The target is a DUF559 domain-containing protein from Parviterribacteraceae bacterium J379.

Target sequence: MPAGAGIARLRQYTRRYAHLPMGRTKSDAEALGLAVLDGVGIRIPSVNIKVAGEEADYVWHDARWIVEIDSRRWHHPAEDARKTAVWEHAGWTVRRVLSDDVYDRPHRLLAAIPPHLHQ

Starting nanobody, numbered sequentially along the chain: QVQLQESGGGLVQAGESLRLSCAASGGTSGIVLMGWFRQAPGKEREFVASIIRSGITKYAMDFVKGRFTISRDNSKNTLYLQMNSLKPEDTAVYYCAAVVLLLVGGEPVLEKYWGQGTQVTVSS

Modelled complex:
Amino acid sequence: MPAGAGIARLRQYTRRYAHLPMGRTKSDAEALGLAVLDGVGIRIPSVNIKVAGEEADYVWHDARWIVEIDSRRWHHPAEDARKTAVWEHAGWTVRRVLSDDVYDRPHRLLAAIPPHLHQ
Amino acid sequence: QVQLQESGGGLVQAGESLRLSCAASGGTSGIVLMGWFRQAPGKEREFVASIIRSGITKYAMDFVKGRFTISRDNSKNTLYLQMNSLKPEDTAVYYCAAVVLLLVGGEPVLEKYWGQGTQVTVSS
């Protein structure tokens, strides 16, 4: 497979037409994200647990790292910023990934996890 | 290419159980997620349950209320849905689905496959 150029064309052809087996809800994107992480061999995070009093989507405790799967349809910028501030004040790294990107651009999820887990 | 073949549907009375099966064949080594969906007449297809390669399961929230169990037999490449205490509102075509993760030029790409569906009809 040619690098770069082949991927761009494949993404265009499959992006909107490739219906995944799940709806495109936040909850479905979270499950698909776990499948992506598991499929490439990344250690599965803790899921939907409280950190500093706020529920986080993906948590790697040892790395003090949170990944949030955000829905474009149900985003709340002020509430998202408040939760991020709470976690960062408590010493956590927080990354946010759009739920649509889990479906369409899963590399963005892989770019958001703790860097040392790529080994 | 993954091919999915469902079986186990049929007509049952309310309160009875059914076990759906989905046999996967073809290029199955890249499957990272399998799941069940259903579509009742006049409704959109809705998620029922999924299982990832490592065995973590997810269920549609309250409407299945612990009556359904998803499982997978990796040695047979077969997905199951055990449906207990069936109700008329569970009447639907049930679809098996699989997600394959490919690396295209080092980049992850997801492709999905659907089975043809199996009819489950629950009469009162």

All structures and binding outcomes here come from a prediction model rather than from measurement.

## Trial 1: I52Y

Following I52Y in CDR2, the binder is predicted to bind less tightly than the starting design, which serves as the first reference. Binder I52 lies against L34, A35 and D38 of a target helix. With tyrosine there, the model cannot settle on a placement for the binder, so the new contacts are unknown. A large aromatic ring may be hard to accommodate so close to the helix.

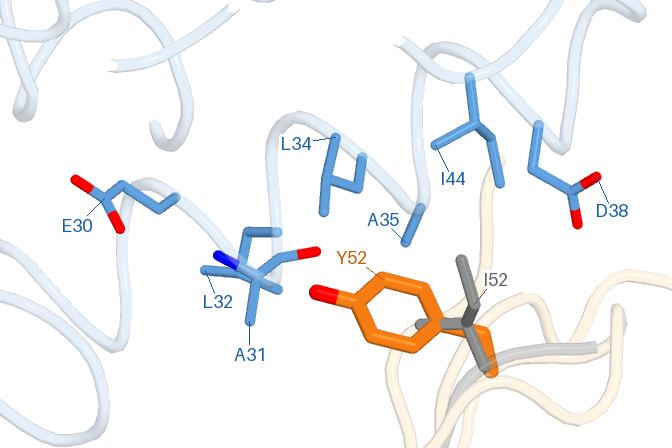
I52Y near target L34, A35 and D38, with the old side chain in gray, the new one in orange and the target's residues in blue. Only one of the repeated predictions is pictured each time, with dashes for its possible hydrogen bonds; the text counts only contacts that most of the models share.

## Trial 2: V32D

With V32D in CDR1, predicted binding comes out far weaker than for the reference. Binder V32 covers target A35 and G39, small residues that leave a shallow, nonpolar patch on the helix. The mutant has no reliable pose. Aspartate would have to shed water at a spot with no positive charge to compensate, which probably explains the loss.

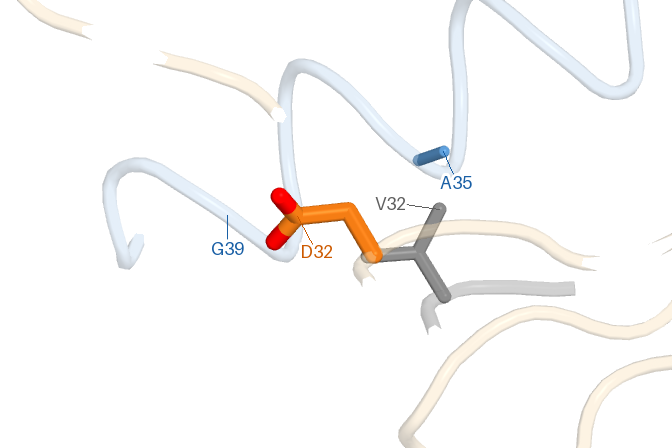
V32D beside target A35 and G39.

## Trial 3: L101S

The predicted consequence of L101S in CDR3 is greatly weakened binding. Binder L101 rests on target G39, and with serine the binding geometry becomes uncertain. Glycine has no side chain, so a partner must supply the bulk that closes the gap. Serine is likely too short and polar to do that, although leucine may also help shape CDR3.

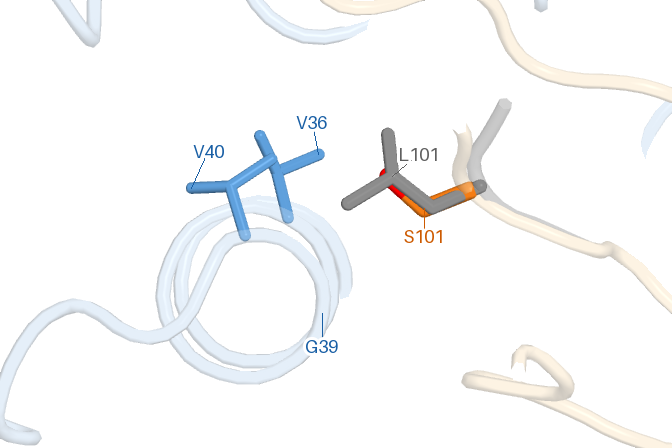
L101S with target V36, G39 and V40.

## Trial 4: L33I

Following L33I in CDR1, the binder is expected to bind much less tightly. Binder L33 touches target L32 and A35, while the isoleucine variant cannot be placed with confidence. The two side chains have the same size and similar hydrophobicity, which points to shape. Isoleucine branches next to the backbone and may fit poorly against the helix or within the nanobody itself.

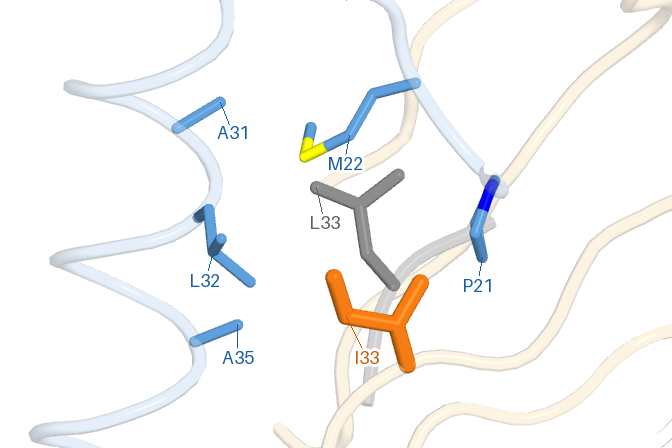
L33I near target A31, L32 and A35.

## Trial 5: V32Q and L101F

With V32Q and L101F together, computed binding is far weaker than for the reference. The original residues cover target A35 and G39 from CDR1 and CDR3, and the double mutant yields no dependable pose. Glutamine brings a polar amide to a nonpolar patch, and phenylalanine replaces a flexible side chain with a rigid ring. Either mutation, or both, could be responsible.

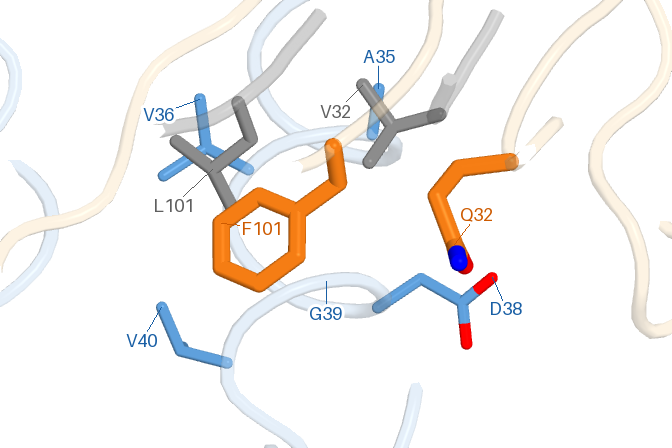
V32Q and L101F with target A35, V36, D38, G39 and V40.

## Trial 6: V32I

V32I is predicted to strengthen binding, and this design becomes the reference. Binder I32 keeps valine's contacts with target A35 and G39 and also reaches V36. The extra carbon plausibly covers more of the patch while preserving valine's branching and nonpolar character. This reading agrees with the poor predictions for both designs that put a polar residue here.

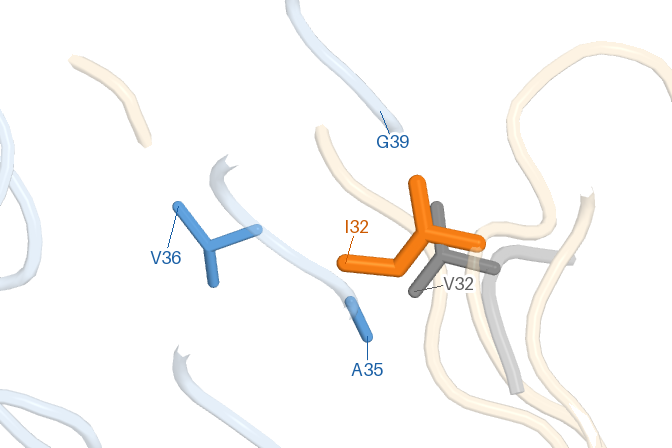
V32I against target A35, V36 and G39.

## Trial 7: P108L

Following P108L in CDR3, the binder is predicted to bind more tightly, so the mutation joins I32 in the reference. Binder P108 touches target P106, H107 and L110, whereas leucine keeps only the contact with target L110. The pose shifts, however, and the binder's own L110 gains a contact with target Y103.

The benefit may therefore be indirect. Removing proline's backbone constraint could let CDR3 settle better against the target, even as the mutated residue loses partners.

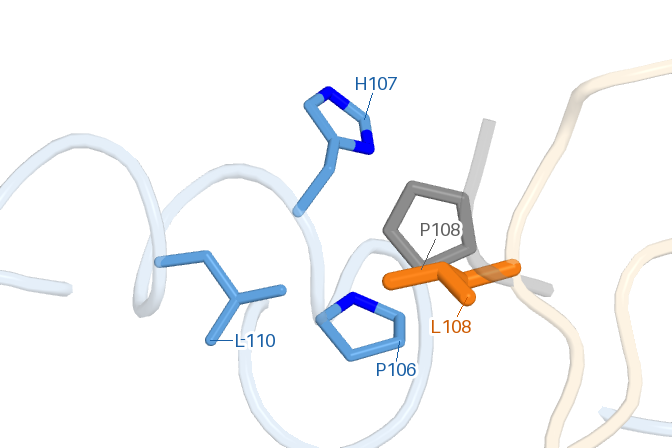
P108L beside target P106, H107 and L110.

## Trial 8: I32V and K58F

With I32V and K58F, predicted binding comes out about equal to that of the reference, and neither mutation is kept. In CDR2, binder K58 hydrogen-bonds to target S27, including its backbone, and forms a salt bridge with target D28. Phenylalanine exchanges these for nonpolar contacts with target Y17, A31 and L34. In the shifted pose, binder V32 touches only target A35, and binder I52 loses target L34.

Since isoleucine is favored over valine in trial 6, the ring may be making up for the reversion, but K58F is not tested alone.

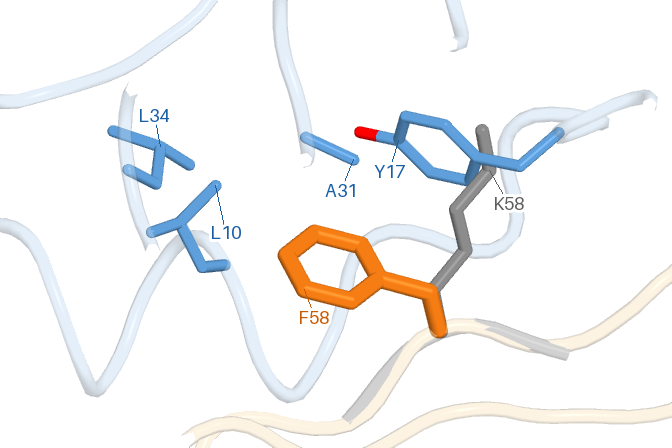
K58F with target Y17, A31 and L34, the old binder laid onto the new pose.

## Trial 9: L110Q

The modelled consequence of L110Q in the binder's CDR3 is a large loss of binding. Binder L110 sits among target L32, Y103 and P106, a mostly nonpolar cluster. Glutamine still touches L32 and P106 and hydrogen-bonds to the backbone of target V102, but it loses Y103. Binder K112 also loses target M22. The new hydrogen bond apparently does not repay the cost of putting an amide where leucine fits.

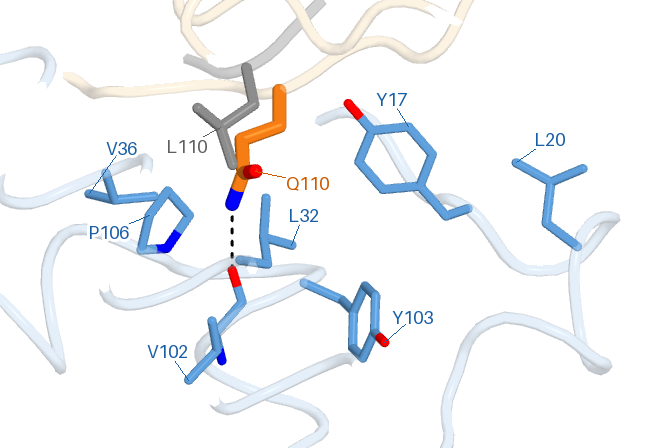
Binder mutation L110Q among target L32, V102, Y103 and P106.

## Trial 10: I52V

Following I52V, the binder is predicted to bind far less tightly than the reference. Valine retains target A35 and D38 but no longer reaches L34. The pose moves, and binder K112 trades target M22 for L20. Isoleucine's extra length may help seat CDR2 on the helix. Still, the L34 contact also disappears in trial 8 with little net predicted change, so it does not fully explain a drop this large.

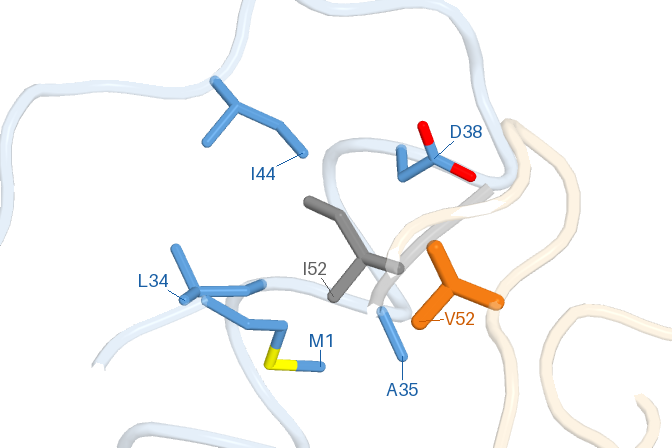
I52V with target L34, A35, D38 and I44.

## Trial 11: L110W

With L110W in the binder, computed binding is much weaker than for the reference. Tryptophan keeps target L32 and hydrogen-bonds to the backbone of target Y103, but gives up leucine's nonpolar contacts with Y103 and P106.

The pose shifts and the losses spread. Binder S54 loses a hydrogen bond to target D38, binder I56 leaves target I44, and binder K112 leaves target M22. The ring seems too bulky for this site, displacing the binder enough to disturb CDR2 as well.

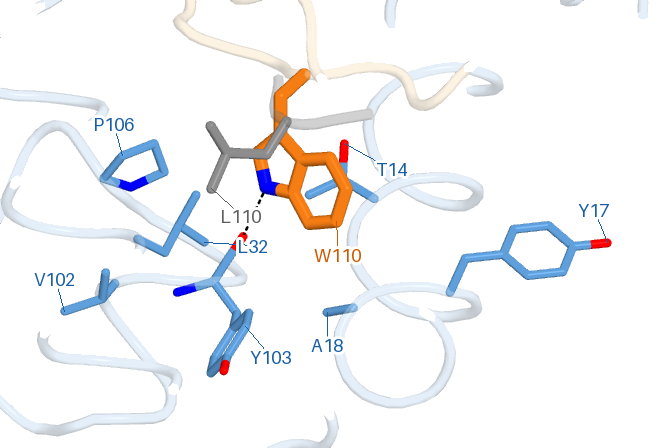
Binder mutation L110W near target Y17, L32, Y103 and P106.

## Trial 12: L110R

L110R in the binder is predicted to weaken binding sharply. Arginine stays against target L32 and Y103 and hydrogen-bonds to the Y103 backbone. In the altered pose, though, it loses target P106 and brings its positive charge close to target R24, where repulsion is likely.

Glutamine, tryptophan and arginine each add a backbone hydrogen bond here, and each fares far worse in the predictions. The site appears to favor leucine's compact, nonpolar shape.

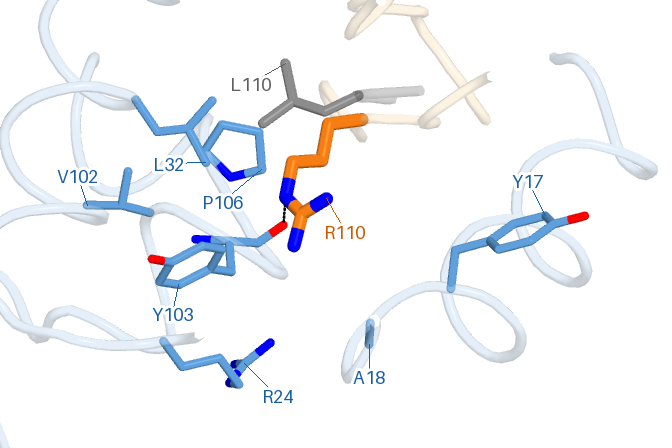
Binder mutation L110R with target R24, L32, Y103 and P106.

## Trial 13: K58Y and E111V

Following K58Y and E111V, the binder is expected to bind much less tightly. Tyrosine gives up lysine's bonds to target S27 and D28 and touches only target A31. The pose shifts, and binder I52 loses target L34. Binder position 111, in CDR3, has no persistent target contact as either glutamate or valine.

Unlike phenylalanine in trial 8, tyrosine does not reach target Y17 or L34, so it may recover too little for the polar bonds lost. An effect of E111V on the loop's shape is also possible.

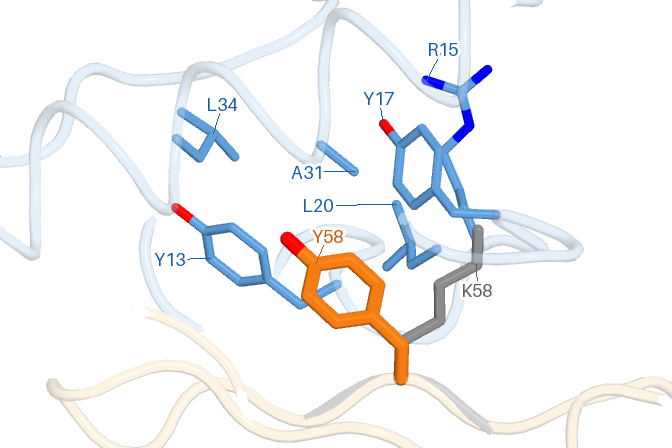
K58Y with target Y17, A31 and L34, the old binder laid onto the new pose.

## Trial 14: I52S

With I52S, predicted binding comes out weaker than for the reference. Serine replaces isoleucine's contacts along target L34, A35 and D38 with a hydrogen bond to D38. Meanwhile, binder R53 loses its backbone hydrogen bond to D38, and binder K112 loses target M22.

The predicted penalty is smaller than for valine, perhaps because the hydroxyl offers partial compensation. Tyrosine, valine and serine all fall short, suggesting that isoleucine's particular size and shape matter beyond hydrophobicity.

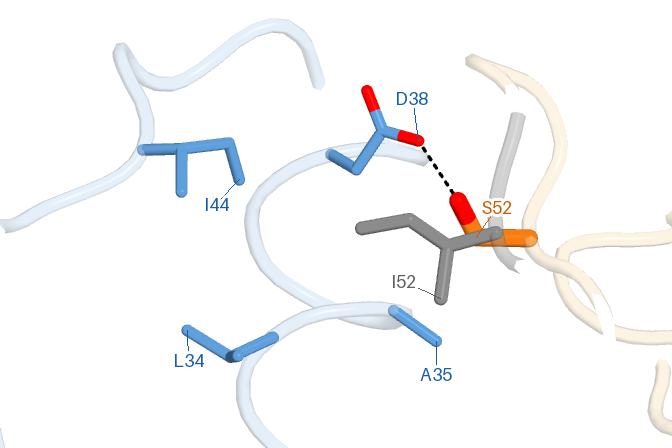
I52S beside target L34, A35 and D38.

## Trial 15: K58R and K112L

The predicted consequence of K58R and K112L is strengthened binding, and both enter the reference. Binder R58 gives up the hydrogen bonds to target S27 but keeps the salt bridge with target D28 and lies against D28 and A31. In CDR3, binder K112 touches target M22, whereas leucine meets target Y17 and L20 as the pose shifts.

Arginine's broad charged group suits an aspartate partner, and leucine suits an aromatic and aliphatic surface. Both are plausible contributors, and the trial cannot divide the credit.

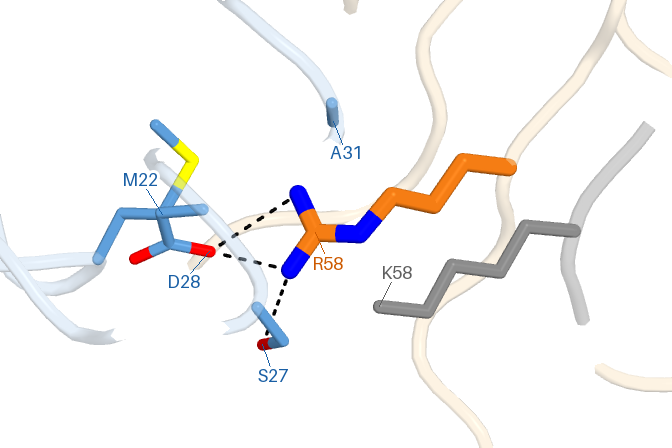
K58R near target S27, D28 and A31.

## Trial 16: I56V

Following I56V in CDR2, the binder is predicted to bind about as tightly as the reference, which stays unchanged. Binder I56 leans on I44 in a target loop, while the shorter valine only grazes it in a shifted pose. Close contact here seems to contribute little.

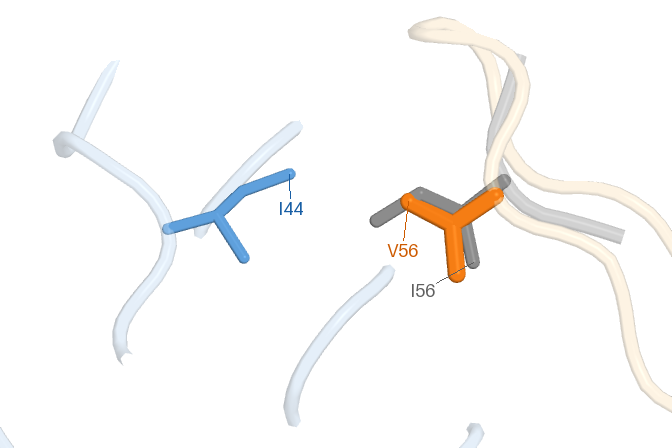
I56V beside target I44.

## The final design

The best design is the one from trial 15, carrying V32I, K58R, P108L and K112L. It is predicted to bind far more strongly than the starting nanobody, and its interface is modelled with confidence.

Final sequence: QVQLQESGGGLVQAGESLRLSCAASGGTSGIILMGWFRQAPGKEREFVASIIRSGITRYAMDFVKGRFTISRDNSKNTLYLQMNSLKPEDTAVYYCAAVVLLLVGGELVLELYWGQGTQVTVSS

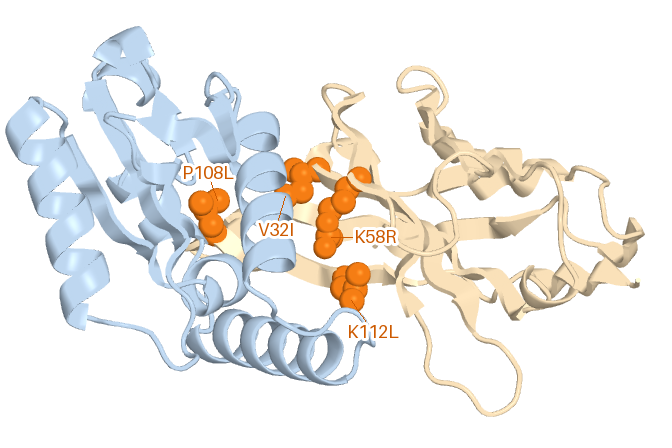
The whole final complex, with the target in pale blue, the binder in pale orange and the side chains that differ from the start as orange spheres.

## What this target wants

The predictions favor closely fitted aliphatic side chains along the target helix that carries A35. Binder I32 covers target A35, V36 and G39, while binder L33 and I52 also meet A35. Leucine is preferred to serine at binder position 101, although it is not among the final design's contacts.

The favored polar contacts involve the target's aspartates. The backbone of binder R53 and both the backbone and side chain of binder S54 hydrogen-bond to target D38. Binder R58 pairs with target D28, though the phenylalanine result leaves room for a nonpolar alternative.

In CDR3, the predictions favor leucine at binder position 110, against target L32, V36 and Y103. They also favor leucine over proline at binder position 108, which ends up beside target H107. Binder L112, supported only in combination with R58, covers target Y17 and L20, and framework F37 meets target M22.

The predictions argue against aspartate at binder position 32, and against polar, positively charged or bulky replacements at binder position 110, even when they add a hydrogen bond. Conservative swaps also need care: binder position 56 tolerates valine, but L33I and I52V both carry large predicted penalties.